# Tuning a nanobody against EngB

The target is the probable GTP-binding protein EngB from Bacteroidota: MEIKEAEFISSITNLKDLPKKPLPEFAFIGRSNVGKSSLINMLAGRRQMAKISTKPGKTQTINHFLINKKWYLVDLPGYGYAGVSKEKRAGFGRIIEDYVKKSPELCCLFVLLDLRLPLQAIDLDFINWAGKHGIPLALIFTKADKLAVGAAQASRKKIETALLQHWHELPEGFITSSVKKKGREELLDFINSTLKSISQND

The starting nanobody, with both chains numbered sequentially here, is: EVQLVESGGGLVQAGGSLRLFCAASGFTFDNYSDAWLRQAPGKRREWVALIRGAGYTIYADSVKDRFTISRDNAKNTVSLQMNSLKPEDTAIYFCARWEFSSGLLWGQGTQVTVSS

Structure prediction before any mutation:
């Protein structure tokens, strides 16, 4: 898929404010500092389209970007904040849980996992929660350029082995590097295949 | 591998009712979401009703309080009860399933025609 246009549409804190034009949505989530903003900017081919903006205690927002006037790239707030109040520790944050469960246009939820770290308990809890709800997931293994090739493969294998203790099969997985633009075309091809499936079932 | 087959479409008078069925065949290991979508002639496919793996349901505003999605896990079926039908409900109706490991799956569609 070639990205010809990418337009910021909205930043919302309430699902009632979702864009009125119902288009397919592809959402991105992970722990703070997992490299989500860099990945989004790499995919869109635009600098500074998404900012690294997460600070503990800030209002969490959902950001919609219209891609080629045909689909939304959705930037979800991160889960697992340190310093979040007791009310906000009802899982992953109310806005995240409500979006994921209540957004009918969500075609895939991409969960970003940093290859430099083992699978964290909050990542596992989120993936298990989303799987329980039947959410279409894919995994993005970020920051591959920070590791030697063998170490990156070993880290992915450790993460996958941990997930397979809870699941019969794993969702689709993508190795990425925003610095080297690795995995960009594979991700865009996956999104395009899903979009074509939706339109070709006429 | 899961396959989806819709049935129950047909011609109905405005104000009438239909019940659509989606039979899922094959085996799945994980929880899934099921949905009904529809496509009117010359229009894009639009979402109608969704049921998540834990049973949470969502309806498009245009069908809320008239349509009911339900799932029978024992029979591996999804149904859409459509009441108080309007001519604007005329469309091909598709069932879809989002699976954790298999992604998005589609049925072939069933025609619903509502005459005025």
């Amino acid at each position: 898929m070639e990205i010809k246009e990418a337009e910021f549409i909205s930043s919302i804190t309430n699902l009632k404010d979702l864009p009125k034009k119902p288009l397919p949505e592809f959402a991105f989530i992970g722990r703070s500092n997992v490299g989500k903003s860099s990945l989004i900017n790499m995919l869109a081919g635009r600098r500074q389209m998404a900012k690294i903006s997460t600070k503990p205690g800030k209002t969490q927002t959902i950001n919609h970007f219209l891609i080629n006037k045909k689909w939304y790239l959705v930037d979800l707030p991160g889960y697992g904040y340190a310093g979040v109040s007791k009310e906000k520790r009802a899982g992953f944050g109310r806005i995240i849980e409500d979006y994921v469960k209540k957004s009918p246009e969500l075609c895939c939820l991409f969960v970003l996992l940093d290859l430099r770290l083992p699978l964290q308990a909050i990542d596992l809890d989120f993936i298990n929660w989303a799987g329980k709800h039947g959410i279409p997931l894919a995994l993005i293994f970020t920051k591959a350029d920070k590791l030697a090739v063998g170490a990156a493969q070993a880290s992915r294998k450790k993460i996958e082995t941990a997930l397979l203790q809870h699941w019969h099969e794993l969702p689709e997985g993508f190795i990425t590097s925003s610095v080297k633009k690795k995995g960009r075309e594979e991700l865009l091809d996956f999104i395009n295949s899903t979009l074509k499936s939706i339109s070709q079932n006429d | 591998e899961v396959q989806l087959v819709e049935s129950g479409g047909g011609l109905v008078q405005a104000g009438g009712s239909l019940r659509l069925f989606c039979a899922a065949s094959g085996f799945t290991f994980d929880n899934y979401s099921d949905a009904w979508l529809r496509q009117a002639p010359g229009k894009r496919r639009e979402w109608v009703a969704l049921i998540r793996g834990a049973g949470y349901t969502i309806y498009a505003d245009s069908v809320k309080d008239r349509f009911t999605i339900s799932r029978d896990n024992a029979k591996n079926t999804v149904s859409l009860q459509m009441n108080s039908l309007k001519p604007e409900d005329t469309a091909i109706y598709f069932c879809a399933r989002w699976e954790f490991s298999s992604g998005l799956l589609w049925g072939q569609g069933t025609q619903v025609t509502v005459s005025s």

Every structure and binding outcome below is a computational prediction, not a measurement.

## Mutant 1

In the binder's CDR1 loop, phenylalanine 29 changes to alanine, and aspartate 30 and serine 33 to phenylalanine. Phe29 rests against target His168 and Asp30 against Trp167, while Ser33 hydrogen-bonds to the target backbone at His133 and Gly134.

The predicted interaction loses much strength against the reference, the best design so far. No reliable pose emerges. Losing the serine hydroxyl may matter, but the changes cannot be separated.

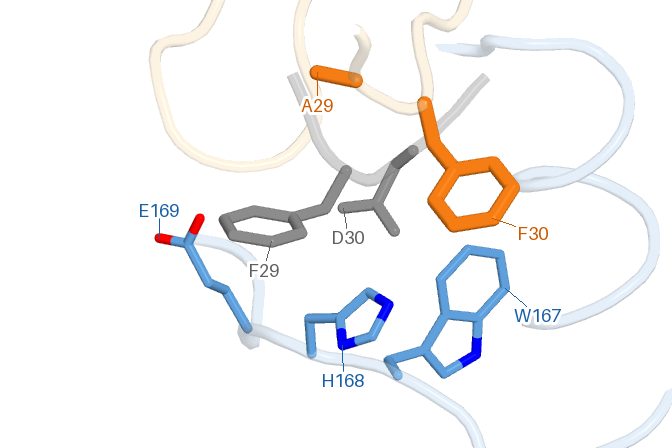
Aspartate 30 to phenylalanine and phenylalanine 29 to alanine, overlaid on the earlier pose, with old side chains gray, new ones orange and target Trp167, His168 and Glu169 blue. In every panel, a dashed line is a polar contact in that particular model; the discussion ignores those that don't recur across predictions.

## Mutant 2

Glycine 53 changes to proline in CDR2, where the glycine's backbone hydrogen-bonds to that of target His133.

This sharply reduces predicted binding and leaves the pose uncertain. Proline lacks an amide hydrogen and restricts the backbone, either of which could disrupt the pairing.

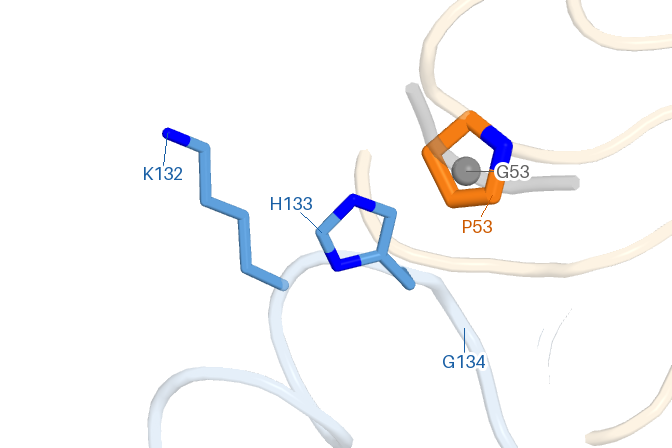
Glycine 53 to proline, beside target Lys132, His133 and Gly134.

## Mutant 3

Tyrosine 56 changes to leucine in CDR2. The tyrosine lies against target Lys101 and Lys102.

The mutant is predicted to bind about equally, and the reference stays. Leucine retains the Lys101 contact, suggesting that a nonpolar surface against the lysine's hydrocarbon stem is enough.

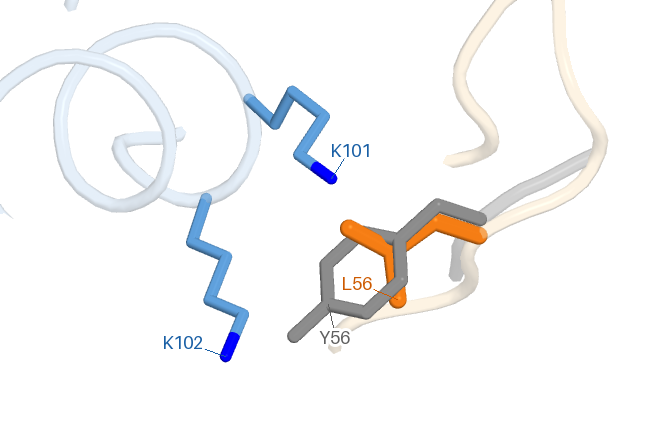
Tyrosine 56 to leucine, with target Lys101 and Lys102.

## Mutant 4

Tyrosine 56, beside those lysines, changes to phenylalanine, and phenylalanine 100 to glycine. In CDR3, Phe100 nestles among target Ile127, Gly131, Leu137, Trp167 and Pro171.

The prediction is a major setback, with no dependable placement. Since position 56 tolerates leucine, emptying the hydrophobic site around Phe100 is the likelier cause, though it is not tested alone.

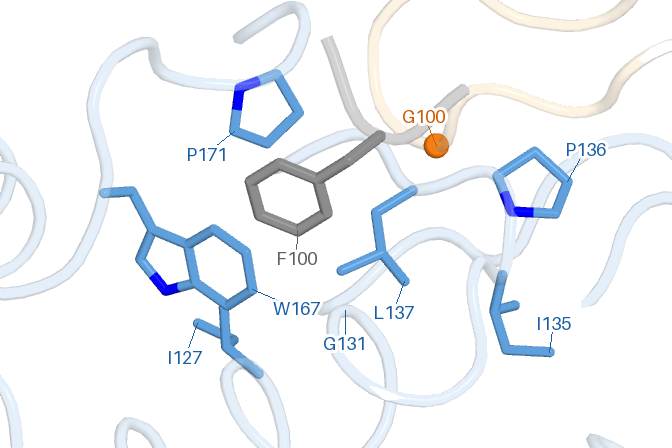
Phenylalanine 100 to glycine, overlaid on the earlier pose near target Ile127, Leu137, Trp167 and Pro171.

## Mutant 5

Arginine 52 changes to asparagine, tyrosine 56 to glycine and isoleucine 58 to leucine, all in CDR2. Arg52 hydrogen-bonds to the target backbone at Val100, Lys101 and Ser103 and touches Ile135. Tyr56 covers target Lys101 and Lys102, and Ile58 meets Lys102.

Against the reference, computed binding is far weaker and the pose unresolved. Asparagine probably cannot match arginine's reach, and glycine removes packing surface too.

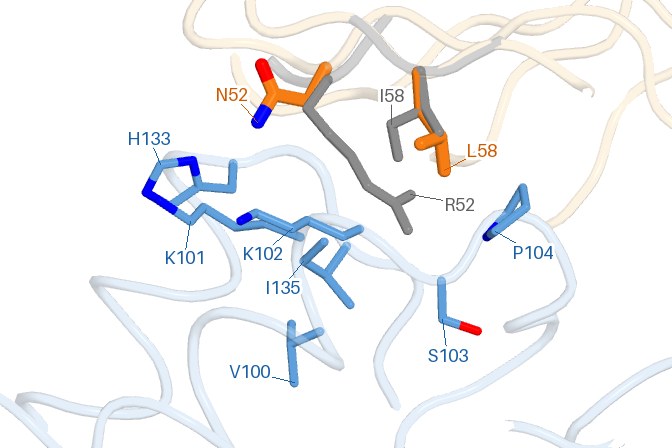
Arginine 52 to asparagine and isoleucine 58 to leucine, overlaid on the earlier pose near target Val100 through Pro104.

## Mutant 6

Tyrosine 32 changes to methionine in CDR1, and serine 101 to tyrosine in CDR3. Tyr32 grazes target Gly134, and Ser101 sits against target Glu169.

With these changes, the predicted verdict is severe impairment, and no clear binding geometry remains. A ring at 101 might crowd the target loop, or Tyr32 might support the binder's own shape.

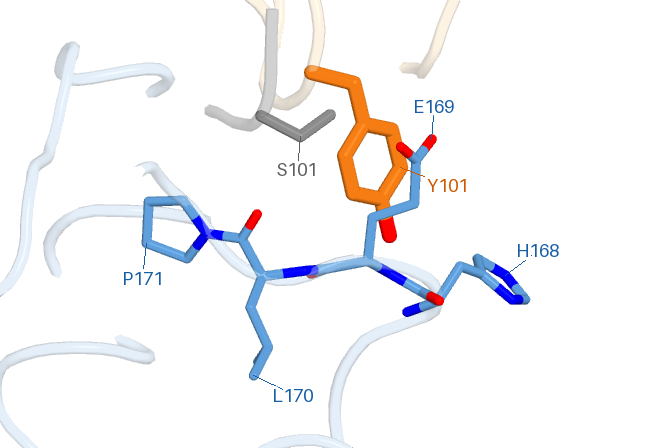
Serine 101 to tyrosine, overlaid on the earlier pose beside target His168 through Pro171.

## Mutant 7

Asparagine 31 changes to histidine, arginine 52 to glutamine and alanine 54 to aspartate. Asn31 hydrogen-bonds to the backbone of target Lys132, Arg52 holds the backbone around target Lys101, and Ala54 brushes target Lys132 and His133.

The modelled interaction loses a great deal of strength, and its geometry is doubtful. Removing arginine's hydrogen-bond donors is again a plausible cause, although the other changes may contribute.

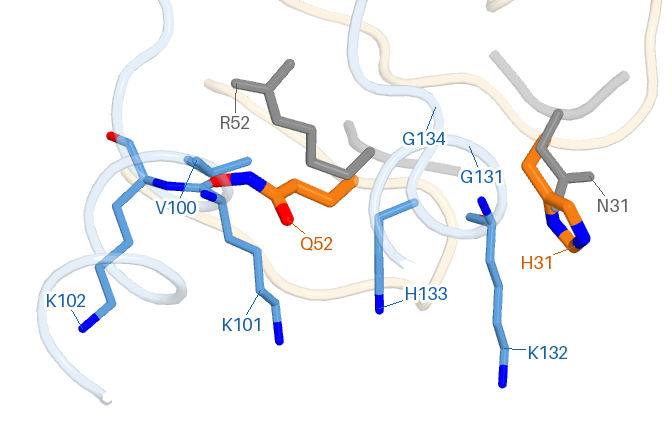
Arginine 52 to glutamine and asparagine 31 to histidine, near target Val100, Lys101, Lys132 and His133.

## Mutant 8

Aspartate 30, next to target Trp167, changes to serine. Tyrosine 56, against target Lys101 and Lys102, changes to aspartate.

The pair reduces predicted binding and yields no trustworthy pose. An acid beside lysines looks attractive, but any charge benefit may not repay the lost packing. The serine's effect is unknown.

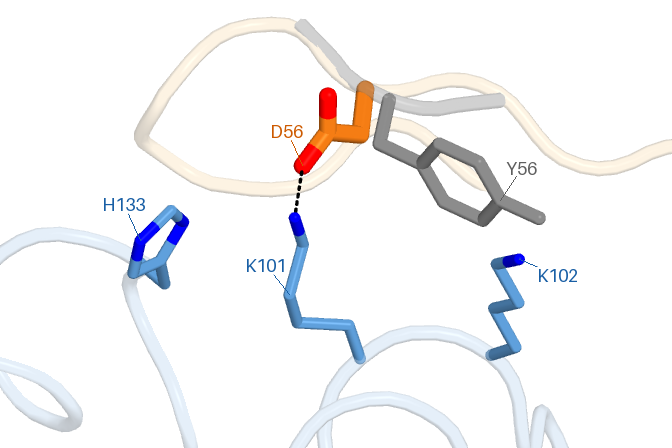
Tyrosine 56 to aspartate, with target Lys101, Lys102 and His133.

## Mutant 9

Aspartate 30 changes to tryptophan and tryptophan 98 to methionine. Asp30 touches target Trp167, while Trp98 in CDR3 leans on target Pro136.

The mutant is expected to bind worse, and its placement is unclear. Aromatic rings stack well on proline, so methionine may be a poor substitute, but bulk at 30 could also be responsible.

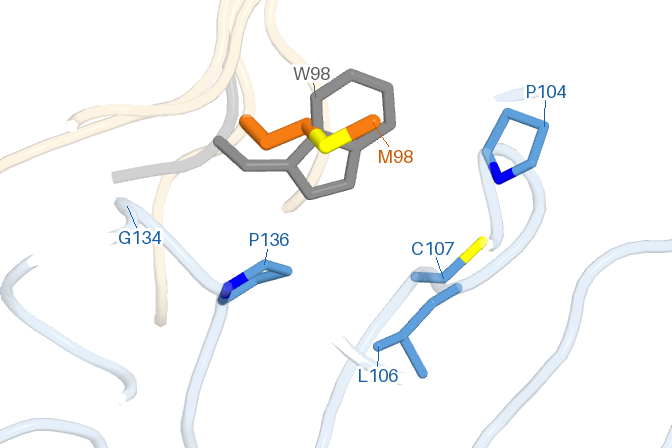
Tryptophan 98 to methionine, near target Pro104, Gly134 and Pro136.

## Mutant 10

Phenylalanine 29, which contacts target His168, changes to isoleucine.

The computed result is a setback. Isoleucine still reaches His168, so the contacts do not explain the loss.

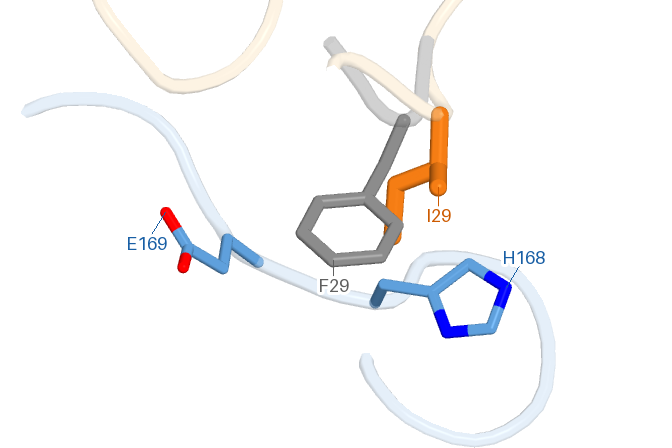
Phenylalanine 29 to isoleucine, beside target His168 and Glu169.

## Mutant 11

Glutamate 99 changes to glycine in CDR3. The glutamate has no lasting contact with the target.

Against the reference, predicted binding is stronger, so this becomes the new reference. Gly99 only skims target Ile135 and Pro136. Meanwhile, binder Ser33 loses its backbone pairing with target Gly134, and binder Trp106 lets go of target Ser197. The contacts do not account for the gain; perhaps the loop settles more easily with glycine.

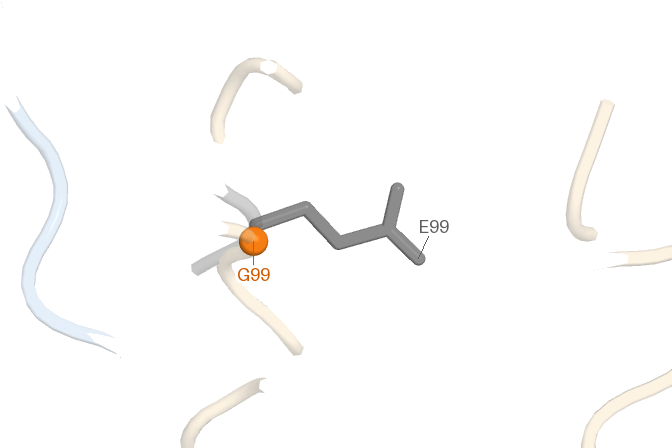
Glutamate 99 to glycine, with no target residue near enough to draw.

## Mutant 12

Arginine 52 changes to lysine. The arginine bonds to the target backbone at Val100, Lys101 and Ser103.

The predicted verdict is severe impairment, with no convincing pose. This time position 52 is isolated, and positive charge is not enough. Arginine's broad guanidinium group probably bridges backbone carbonyls in a way that lysine, asparagine and glutamine cannot.

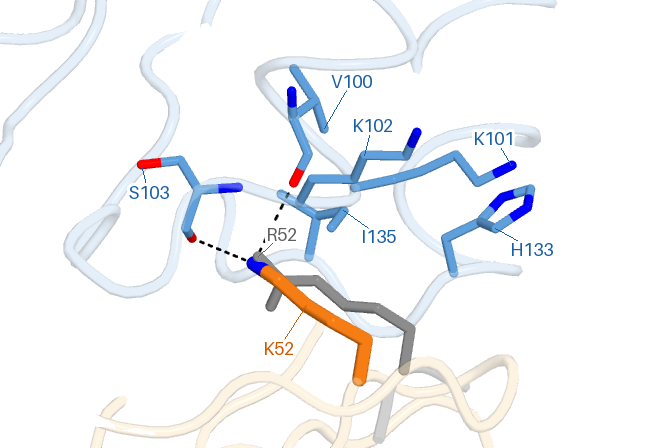
Arginine 52 to lysine, with target Val100, Lys101, Ser103 and Ile135.

## Mutant 13

Leucine 104 changes to tyrosine in CDR3. The leucine rests on target Ile198.

The predicted interaction loses strength against the reference. Tyrosine hydrogen-bonds to the target backbone at Leu106 and Cys107 and touches Cys107, Pro136 and Thr194. However, binder Phe100 loses target Ile127 and Gly131, and binder Ser101 loses target Leu170. In this version of the loop, fitting the ring may pull its neighbors out of place.

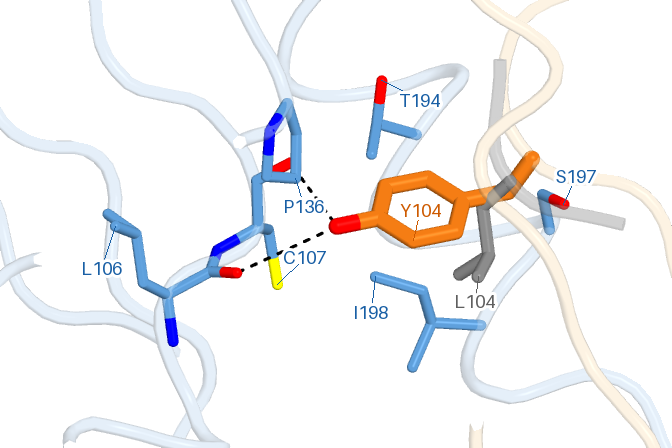
Leucine 104 to tyrosine, among target Leu106, Cys107, Pro136, Thr194 and Ile198.

## Mutant 14

Isoleucine 58 changes to valine and serine 101 to threonine. Ile58 touches target Lys102, and Ser101 lies against target Glu169 and Leu170.

Together they boost predicted binding and are carried forward. Valine keeps its contact, while threonine also reaches target Pro171. Its extra methyl may fill a small gap, though neither change can be credited alone.

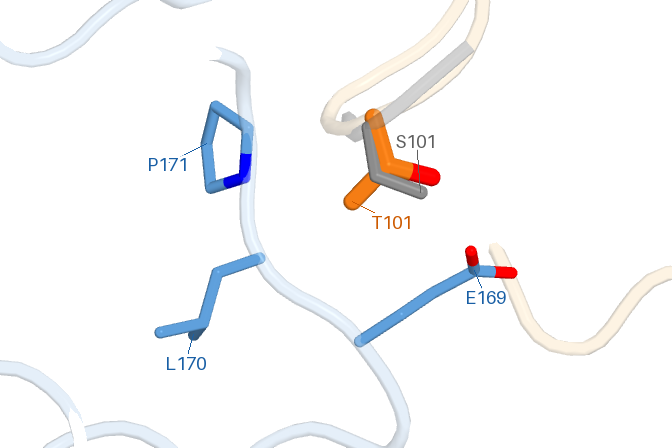
Serine 101 to threonine, with target Glu169, Leu170 and Pro171.

## Mutant 15

In CDR3, serine 102 changes to alanine, glycine 103 to lysine and leucine 104 to tyrosine. Of the old residues, only Leu104 steadily touches the target, at Ile198.

The mutant is predicted to bind better and becomes the reference. Ala102 meets target Pro136, Tyr104 hydrogen-bonds to the backbone of target Cys107, and Lys103 finds no stable partner. Binder Trp98 gains a hydrogen bond to the backbone of target Gly134, and Phe100 trades target Ile127 for Glu169. Binder Phe29 and Thr101 release target His168 and Leu170, respectively. The altered loop may now accommodate tyrosine better.

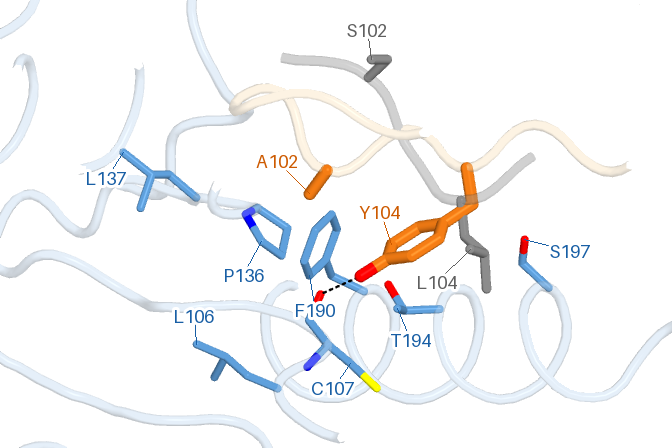
Leucine 104 to tyrosine and serine 102 to alanine, near target Cys107, Pro136 and Thr194.

## Mutant 16

Alanine 54 changes to aspartate and tryptophan 98 to phenylalanine. Ala54 lightly touches target Lys132 and His133, while Trp98 lies on target Pro136 and bonds to the Gly134 backbone.

The predicted effect is neutral, so neither is kept. Asp54 forms a salt bridge with target Lys101 and a hydrogen bond with His133. Phe98 keeps the proline contact but loses the hydrogen bond, and binder Phe100 swaps target Glu169 for Ile127. Gains and losses may cancel.

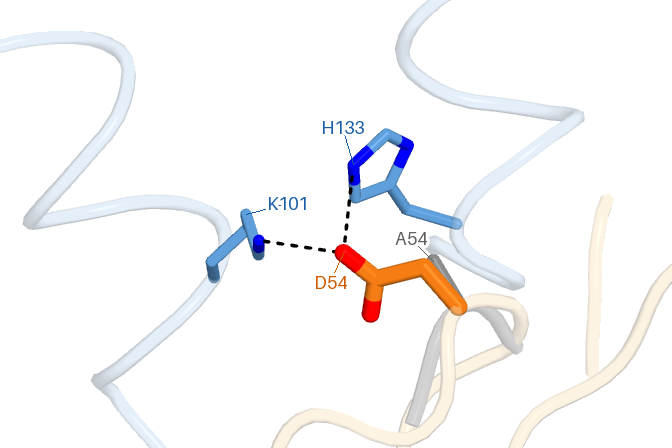
Alanine 54 to aspartate, with target Lys101 and His133.

## Mutant 17

Tyrosine 104, hydrogen-bonded to the backbone of target Cys107, changes back to leucine.

Against the reference, modelled binding is weaker. Leucine returns to target Ile198, and binder Trp98 loses its bond to target Gly134. Binder Asn31 regains its bond to target Lys132 and Phe100 trades target Glu169 for Ile127, but binder Asp30 sits near the like-charged Glu169. Tyrosine thus appears to help here although it hurt in mutant 13, suggesting that its value depends on the surrounding sequence.

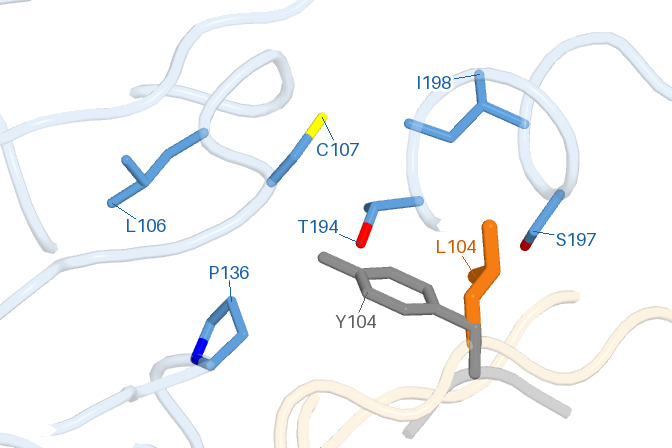
Tyrosine 104 to leucine, near target Cys107, Pro136 and Ile198.

## What this target wants

The best design is mutant 15, carrying Val58, Gly99, Thr101, Ala102, Lys103 and Tyr104. It is predicted to bind far better than the start, with a confidently modelled interface.

Its sequence is: EVQLVESGGGLVQAGGSLRLFCAASGFTFDNYSDAWLRQAPGKRREWVALIRGAGYTVYADSVKDRFTISRDNAKNTVSLQMNSLKPEDTAIYFCARWGFTAKYLWGQGTQVTVSS

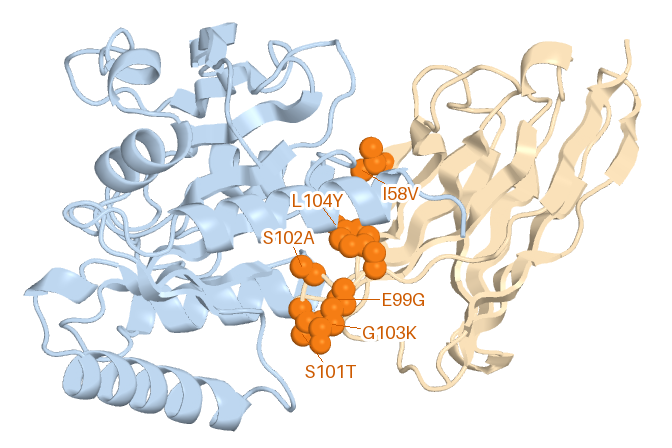
The final complex, with the target pale blue, the binder pale orange and changed side chains as orange spheres.

The predictions favor a binder that hydrogen-bonds to the target's exposed backbone. That means arginine at 52 for target Val100, Lys101 and Ser103, with Ser33 and Gly53 engaging the stretch at target His133 and Gly134.

They also favor nonpolar packing: binder Phe100 among target Leu137, Trp167 and Pro171, an aromatic residue at 98 over target Pro136, and tyrosine or leucine at 56 with Val58 along the target's lysines. Framework Trp47 and CDR2 Leu50 cover target Pro104, and framework Trp106 meets target Ile198, though none of these is varied.

In CDR3, the preferred combination is small residues at 99, 101 and 102, with Tyr104 reaching the backbone of target Cys107 only once its neighbors suit it well enough for that bond to pay off.

The predictions argue against replacing Arg52, even with lysine, and against proline at 53 or isoleucine at 29. Less certainly, since these come with other changes, they disfavor glycine at 100, glycine or aspartate at 56, and large rings at 30, 33 or 101.